Designing a helical minibinder against calmodulin

The target is a protein similar to yeast calmodulin (Cmd1): MADQLSDTQSAAIKEAFSLFDKDGDGQITTKELGVVMRSLNQNPSESELADMINDVDSNSGTIDFPEFLTMMARKMKDTDSEEEVHNAFKVFDCDEQGHISVTELRHVMTSIGERLNDDEISELVKEADTDNDGKIDYKEFVTLLRMK

The starting design is a 72-residue minibinder: SRALYREARTLQRFLRNAARRLMRHKREAAERGSTPEIERLIRKYRHRVLENIADILITLKRIMEAEAAANN

Computed backbone of the complex, before any changes:
């Protein structure tokens, strides 16, 4: 996502973030999020701002640069995801039958970063495996993404 | 590639937070009864969980591609 930004876009995002990171600690406040985005010619709604703030761990009241960069990348590319989702899904569809196993999804989601606990893993699997058959069907997954 | 790993870790954090919010709203509905606002929040965070799963899979595909290119 962030790797799909041009060098010019990435530089502009870093510059805007740095202007509001007055202490140089690599963080801006959640209250500053809207102002920083508008300086980058984005016009997020109040609902969009609330969603972005809720993506971050709420105890800090701050957003670090990797988080901001990921938010901006998501906002700037939100028009072209279905083919990308399909192609990514295929990488993990080892049977080439249009599904990913729940076991593989668990493995993938626990292989990087902070570990989700068993309840969190179970919840996300439950949302992805709607018919509870231990497999996540690509067509159904894309349908759910589009329904909002 | 270091930037891609950082993005994947950030997306996992977003996924964890969405899952936690979804679980909280479902628990509230079970304990206090569902309202239209609670149902709206459940639908919202269900969707955000799915979005974060998709973005993580896309980012992991990109990591695998970058590593394959580096080995050539």
């Amino acid at each position: 996502m962030a790797d799909q930004l041009s060098d010019t876009q990435s530089a502009a995002i870093k510059e805007a973030f740095s202007l509001f990171d007055k202490d140089g600690d690599g963080q801006i406040t959640t209250k500053e999020l809207g102002v920083v985005m508008r300086s980058l010619n984005q016009n997020p709604s109040e609902s969009e701002l609330a969603d972005m703030i809720n993506d971050v761990d709420s105890n800090s009241g701050t957003i670090d640069f990797p988080e901001f960069l990921t938010m901006m990348a998501r906002k700037m590319k939100d028009t072209d995801s279905e083919e990308e989702v399909h192609n990514a899904f295929k990488v993990f569809d080892c049977d080439e039958q249009g599904h990913i196993s729940v076991t593989e999804l668990r493995h993938v989601m626990t292989s990087i970063g902070e570990r989700l606990n068993d309840d969190e893993i179970s919840e996300l699997v439950k949302e992805a495996d709607t018919d509870n058959d231990g497999k996540i069907d690509y067509k159904e997954f894309v349908t759910l993404l589009r329904m909002k | 590639s270091r930037a891609l790993y950082r993005e994947a870790r950030t997306l996992q954090r977003f996924l964890r937070n969405a899952a936690r919010r979804l679980m909280r709203h479902k628990r509230e509905a079970a304990e206090r009864g569902s309202t239209p606002e609670i149902e709206r929040l459940i639908r919202k965070y269900r969707h955000r969980v799915l979005e974060n799963i998709a973005d993580i899979l896309i980012t992991l595909k990109r990591i695998m591609e970058a590593e394959a290119a580096a080995n050539n």

The binder's two helices lie against both lobes of the target. The site includes a hydrophobic surface formed by target Phe92, Met109, Leu124 and Phe141, and acidic residues such as target Asp55, Glu67, Glu114, Glu120 and Glu127. Every structure and outcome here comes from computational prediction, and none from measurement.

Trial 1. The change is Ile56Phe, at a residue in the binder's second helix that rests on target Met109. Predicted affinity is about the same, so the starting design stays. The ring reaches target Val108 and Ile112 as well, but binder Leu57 loses its contact with target Met109, and such gains and losses may cancel.

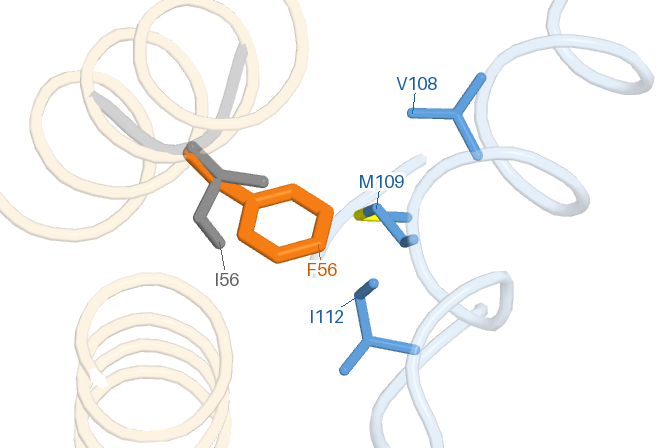
Ile56Phe is shown with the old side chain in gray, the new one in orange, and target Val108, Met109 and Ile112 in blue. Only one of the repeated predictions is pictured each time, with dashes for its possible hydrogen bonds; some don't hold up in repeat predictions, and the text doesn't count them.

Trial 2. Leu4Arg + Asn17Lys + Ile58Glu puts charges at three binder positions. Leu4 touches target Asp3, Asn17 hydrogen-bonds to the backbone of target Asp55, and Ile58 lies against target Glu84, Val85 and Ala88. The variant ranks far worse and is dropped. It cannot be placed reliably on the target. A carboxylate beside target Glu84 is a plausible cause, but any of the changes could contribute.

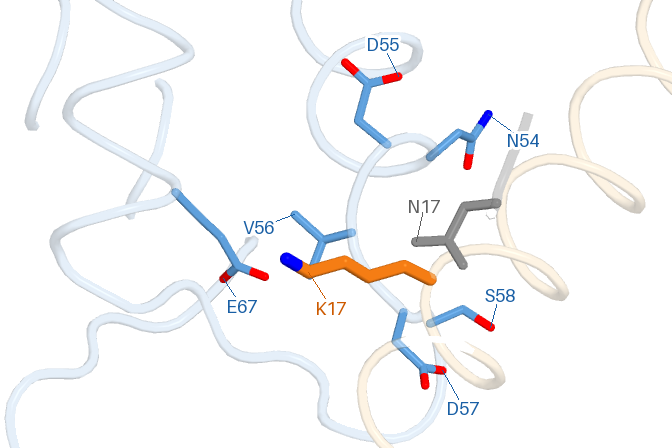
Asn17Lys is overlaid on the earlier pose, near target Asn54, Asp55 and Asp57.

Trial 3. Ala19Val enlarges a residue in the binder's first helix that only grazes target Glu120 and Glu123. Predicted affinity is higher, and this becomes the best design so far. Valine sits against both glutamates, probably filling space that alanine leaves open. Even charged side chains have methylene groups that a small hydrophobic residue can cover.

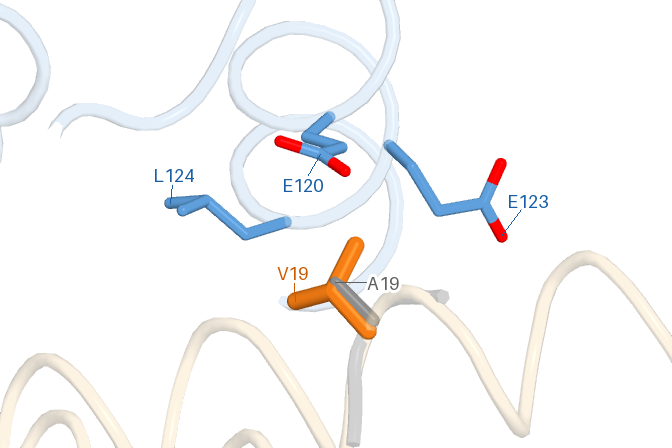
Ala19Val is shown with target Glu120, Glu123 and Leu124.

Trial 4. Arg16Glu reverses the charge of a binder residue that forms a salt bridge with target Glu114 and touches target Leu116. The calculation disfavors it, so arginine stays. The glutamate pairs with target Arg115 but also lies near target Glu120, and binder Gln12 loses a hydrogen bond to the backbone of target Glu114. In this acidic neighborhood, the new pairing apparently does not repay those costs.

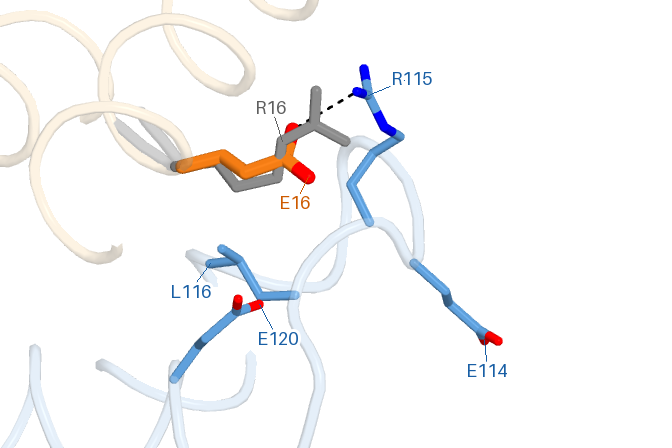
Arg16Glu is shown with target Glu114, Arg115, Leu116 and Glu120.

Trial 5. Leu50Gly removes a binder side chain that nestles against target Ala128, Phe141 and Leu144. Predicted affinity is far lower, and the change is discarded. No dependable model of the complex emerges. Glycine probably both empties a hydrophobic contact and makes the helix less stable.

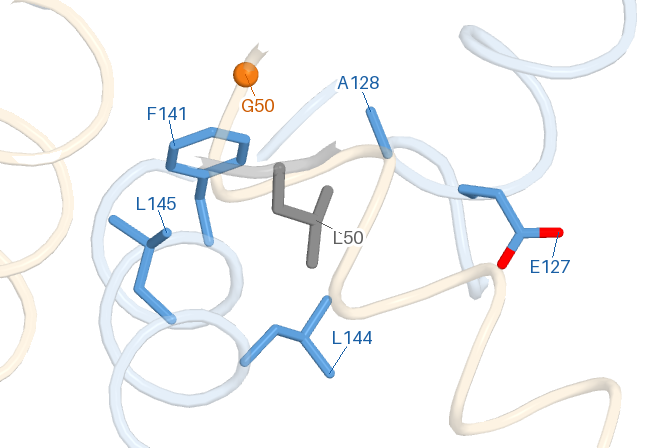
Leu50Gly is overlaid on the earlier pose, with target Ala128, Phe141 and Leu144.

Trial 6. The changes are Phe14Tyr + Arg16Met + Leu22Lys. Binder Phe14 contacts target Asp55, Glu67, Thr70 and Met71, binder Arg16 pairs with target Glu114, and binder Leu22 touches target Glu123 and Glu127. The set ranks far worse and is not kept. The lysine forms salt bridges with both its glutamates, but methionine cannot keep the bridge at position 16. The tyrosine hydrogen-bonds to target Glu67 while leaving target Thr70 and Met71. These losses may outweigh the new polar contacts, though no single change can be blamed.

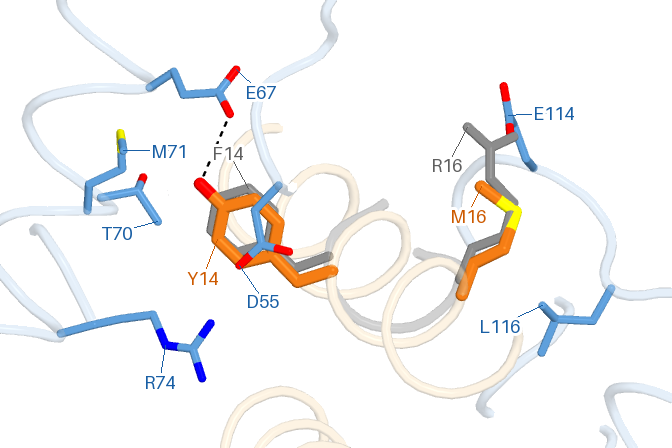
Phe14Tyr and Arg16Met are shown with target Glu67, Thr70, Met71, Glu114 and Leu116.

Trial 7. In Thr10Ile + His25Ser + Ile56Phe, the binder's threonine touches target Glu67 and Thr70, its histidine has no consistent partner, and its isoleucine meets target Met109. The calculation favors the combination, and all three changes join Val19 in the best design so far. Binder Ile10 adds a contact with target Pro66, while Ser25 stays free and Phe56 still meets target Met109. Since Ile56Phe alone makes little difference in trial 1, extra nonpolar contact at position 10 is a reasonable guess, but that change is not tested alone.

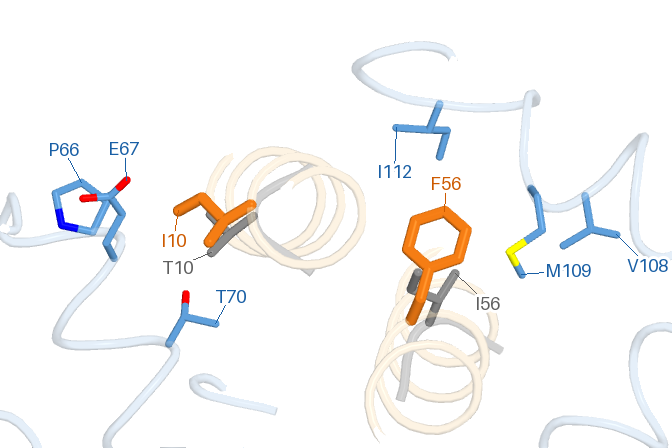
Thr10Ile and Ile56Phe are shown with target Pro66, Glu67, Thr70 and Met109.

Trial 8. Leu60Asn puts an amide where the binder's leucine lies against target Phe92 and Ile112. It is strongly disfavored by the calculation, and leucine is retained. The binder's placement becomes uncertain. Asparagine is close to leucine in size, but these nonpolar neighbors would probably leave it without hydrogen-bond partners.

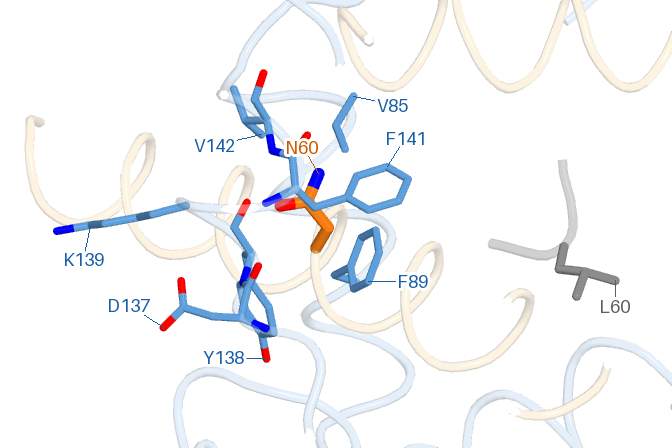
Leu60Asn is overlaid on the earlier pose, with target Val85, Phe89, Tyr138 and Phe141.

Trial 9. Next comes Ala8Leu + Glu51Gln + Thr59Asp. Binder Ala8 and Thr59 just brush target Ile112 and Met1, respectively, and binder Glu51 lies near the similarly charged target Asp51. Predicted affinity is much lower, so none is carried forward. The leucine settles against target Ile112, the glutamine makes only glancing contacts, and the aspartate finds no lasting partner. Binder Glu7 also loses its hydrogen bond to the backbone of target Met1. These modest shifts do not explain so large a drop.

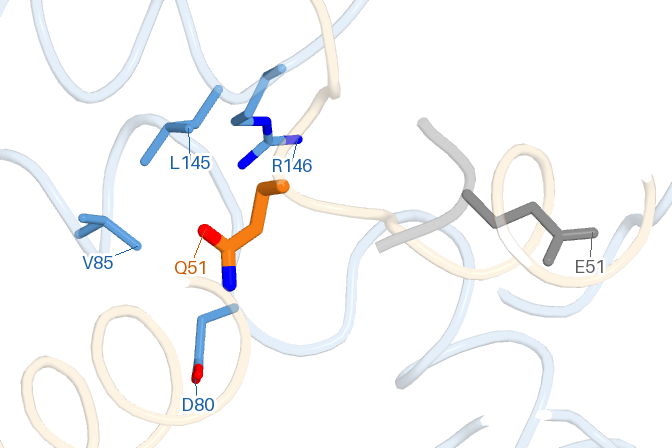
Glu51Gln is shown with the old binder laid onto the new pose, near target Asp80, Val85 and Leu145.

Trial 10. Gln12Trp + Met23Arg + Lys26Tyr alters the binder's first helix. The glutamine hydrogen-bonds to the backbone of target Met109, Ile112 and Glu114, the methionine covers target Asp119, Glu120 and Glu123, and the lysine pairs with target Glu123 and Glu127. The variant ranks worse and is set aside. Tryptophan lies against target Met109, Leu116 and Glu120, arginine against target Glu123, and tyrosine against target Glu127. The old hydrogen bonds and salt bridges are gone, and added bulk seems a poor substitute.

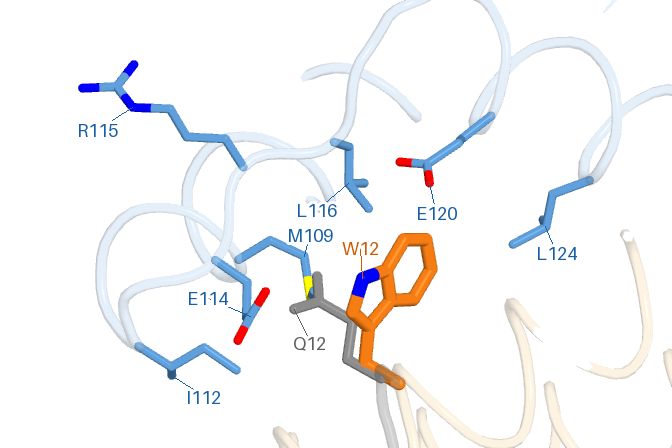
Gln12Trp is shown with target Met109, Ile112, Glu114, Leu116 and Glu120.

Trial 11. Asp55Ala trims a binder residue that touches target Met1, forms a salt bridge with target Arg74 and sits near target Asp80. The ranking hardly moves, and aspartate stays. Alanine still touches target Met1 and Arg74. Losing an attraction may be balanced by relieving a repulsion.

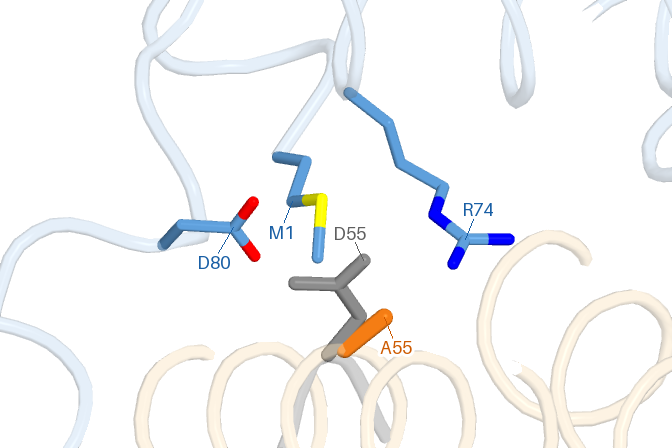
Binder Asp55Ala is shown with target Met1, Arg74 and Asp80.

Trial 12. Ile53Glu replaces a binder side chain seated against target Leu124 and Phe141. It ranks far worse and is rejected. The prediction gives no trustworthy arrangement of the two chains. The likely cost is stripping water from a carboxylate to place it against hydrophobic residues.

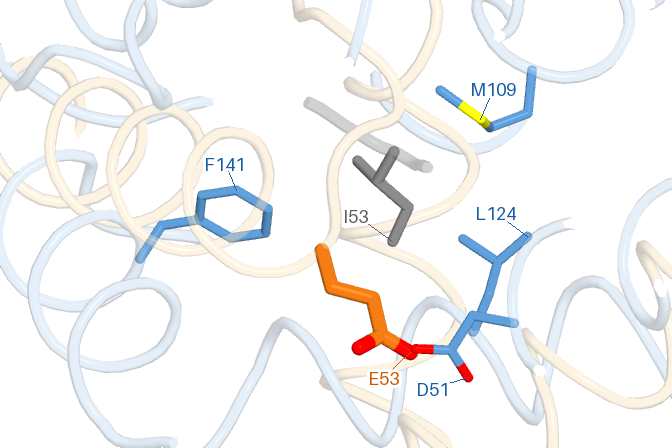
Ile53Glu is overlaid on the earlier pose, with target Met109, Leu124 and Phe141.

Trial 13. Leu4Lys + Tyr5Trp + Ala54Leu changes binder residues that touch target Asp3, Ile112 and Val85, respectively. Predicted affinity is far lower, and the best design so far stands. The modelled complex is too uncertain to show new contacts. Leucine may crowd a space suited to alanine, although the other two changes cannot be excluded.

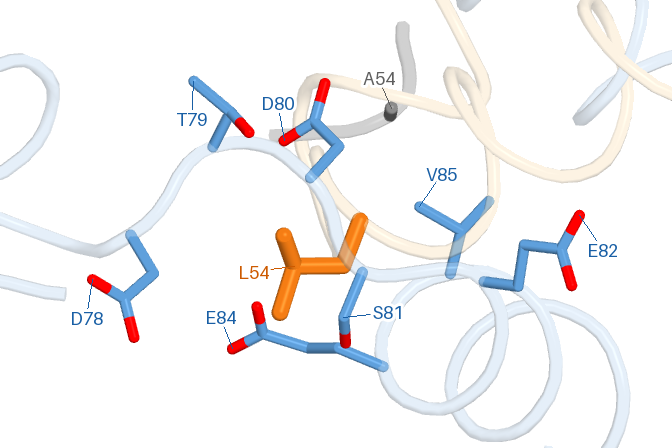
Ala54Leu is overlaid on the earlier pose, near target Asp80, Glu84 and Val85.

Trial 14. His47Asp replaces a binder residue that touches target Leu145 and Lys148 and hydrogen-bonds to the backbone of that leucine. The calculation shows no clear preference, so histidine remains. Aspartate makes no persistent contact, which suggests that the histidine's hold on the end of the target chain contributes little.

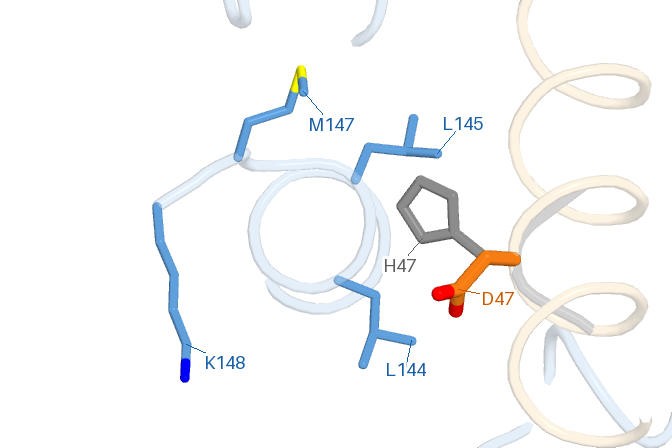
His47Asp is shown with target Leu144, Leu145, Met147 and Lys148.

Trial 15. Arg48Gln neutralizes a binder residue that touches target Asp51, pairs with target Asp55 and lies near target Arg74. Predicted affinity is essentially unchanged, and the change is not adopted. Glutamine hydrogen-bonds to target Asp51. That bond, with less repulsion from target Arg74, may offset the missing salt bridge.

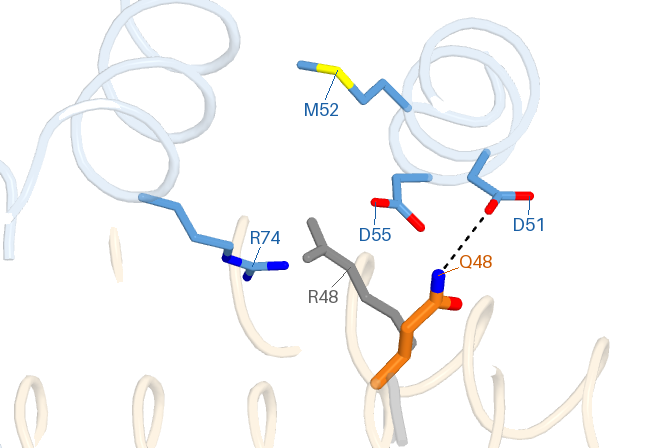
Arg48Gln is shown with target Asp51, Asp55 and Arg74.

Trial 16. The changes are Asn17His + Leu50Arg + Arg62Tyr. The binder's asparagine bonds to the backbone of target Asp55, its leucine contacts target Glu127, Phe141 and Leu144, and its arginine pairs with target Asp3 and touches target Gln4. The variant ranks about level with the best design so far, which is kept. Histidine preserves the backbone bond, and tyrosine hydrogen-bonds to target Gln4 and Glu84. Binder Arg50 still lies against target Phe141 and Leu144 while pairing with target Glu127. Unlike glycine, arginine has a hydrocarbon stem that can apparently stand in for leucine.

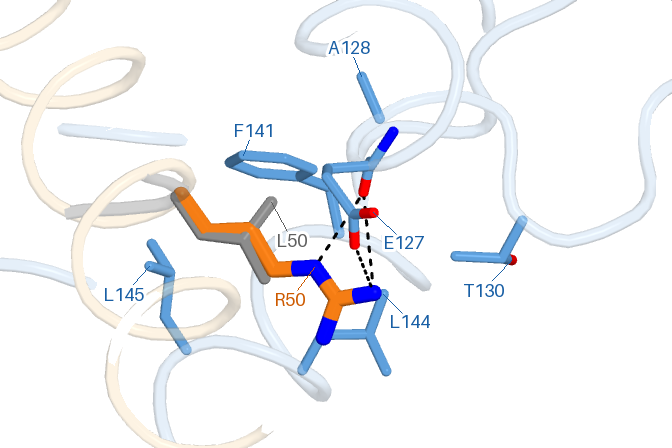
Leu50Arg is shown with target Glu127, Phe141 and Leu144.

Trial 17. Leu4Phe places a ring near the binder's amino terminus, where leucine touches target Asp3. Predicted affinity is similar, and leucine stays. Phenylalanine touches the same residue, so its extra surface seems to find nothing more to cover.

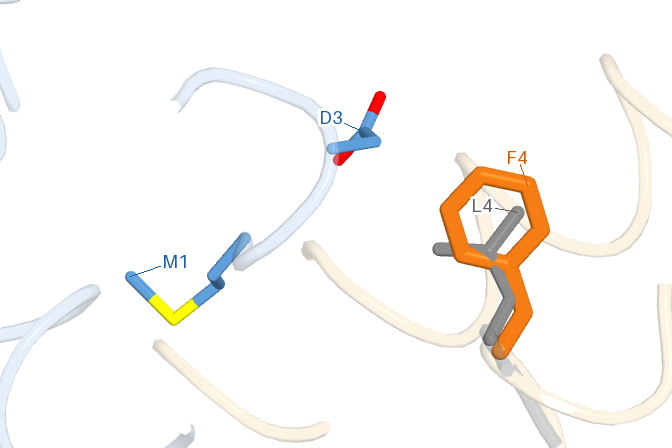
Leu4Phe is shown with target Met1 and Asp3.

Trial 18. Asn17Leu + Arg20Tyr + Lys44Ile replaces three polar binder residues. The asparagine bonds to the backbone of target Asp55, the arginine pairs with target Glu120, and the lysine engages target Ser47 and Asp51. The calculation disfavors the set, and it is dropped. Leucine touches target Val56 and Asp57 without the hydrogen bond, while tyrosine and isoleucine make no regular contact. The combined loss of polar interactions with this acidic surface is the likely reason.

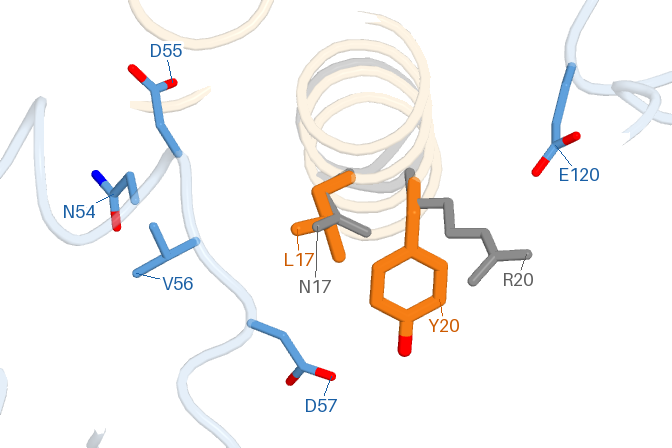
Asn17Leu and Arg20Tyr are shown with target Asp55, Val56, Asp57 and Glu120.

The best design overall comes from trial 7 and carries Thr10Ile + Ala19Val + His25Ser + Ile56Phe. It ranks far better than the start, and its interface is predicted with confidence.

Its sequence is: SRALYREARILQRFLRNAVRRLMRSKREAAERGSTPEIERLIRKYRHRVLENIADFLITLKRIMEAEAAANN

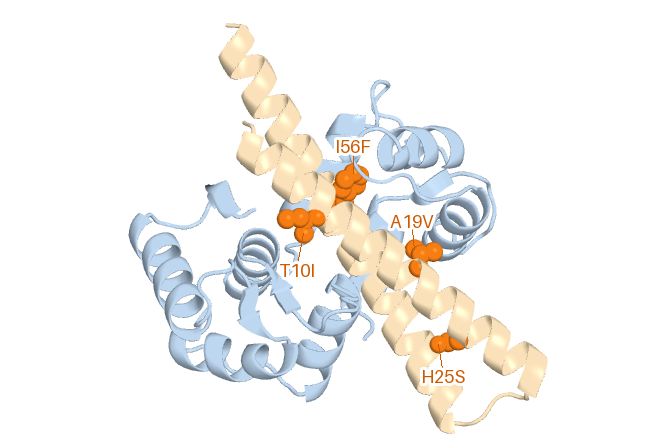
The final complex is shown with the target in pale blue, the binder in pale orange, and side chains that differ from the start as orange spheres.

The predictions favor a binder whose second helix presents nonpolar side chains to the target's hydrophobic surface. The clearest cases are binder Ile53, against target Leu124 and Phe141, and binder Leu60, against target Phe92 and Ile112. Binder position 50 appears to need a side chain long enough to reach target Phe141 and Leu144. On the first helix, the calculation prefers valine to alanine at 19 and arginine to glutamate at 16. Combined changes give weaker support for binder Ile10 and Phe14, for hydrogen-bond donors at 12 and 17, and for positive charges at 20, 26 and 44.

Binder positions 4, 47, 48, 55 and 56 each tolerate the single change tried there. The predictions argue against glycine at 50, negative charge at 16 or 53, and a polar amide at 60. Less certainly, they also argue against trading the binder's hydrogen bonds and salt bridges along the target's acidic surface for hydrophobic bulk.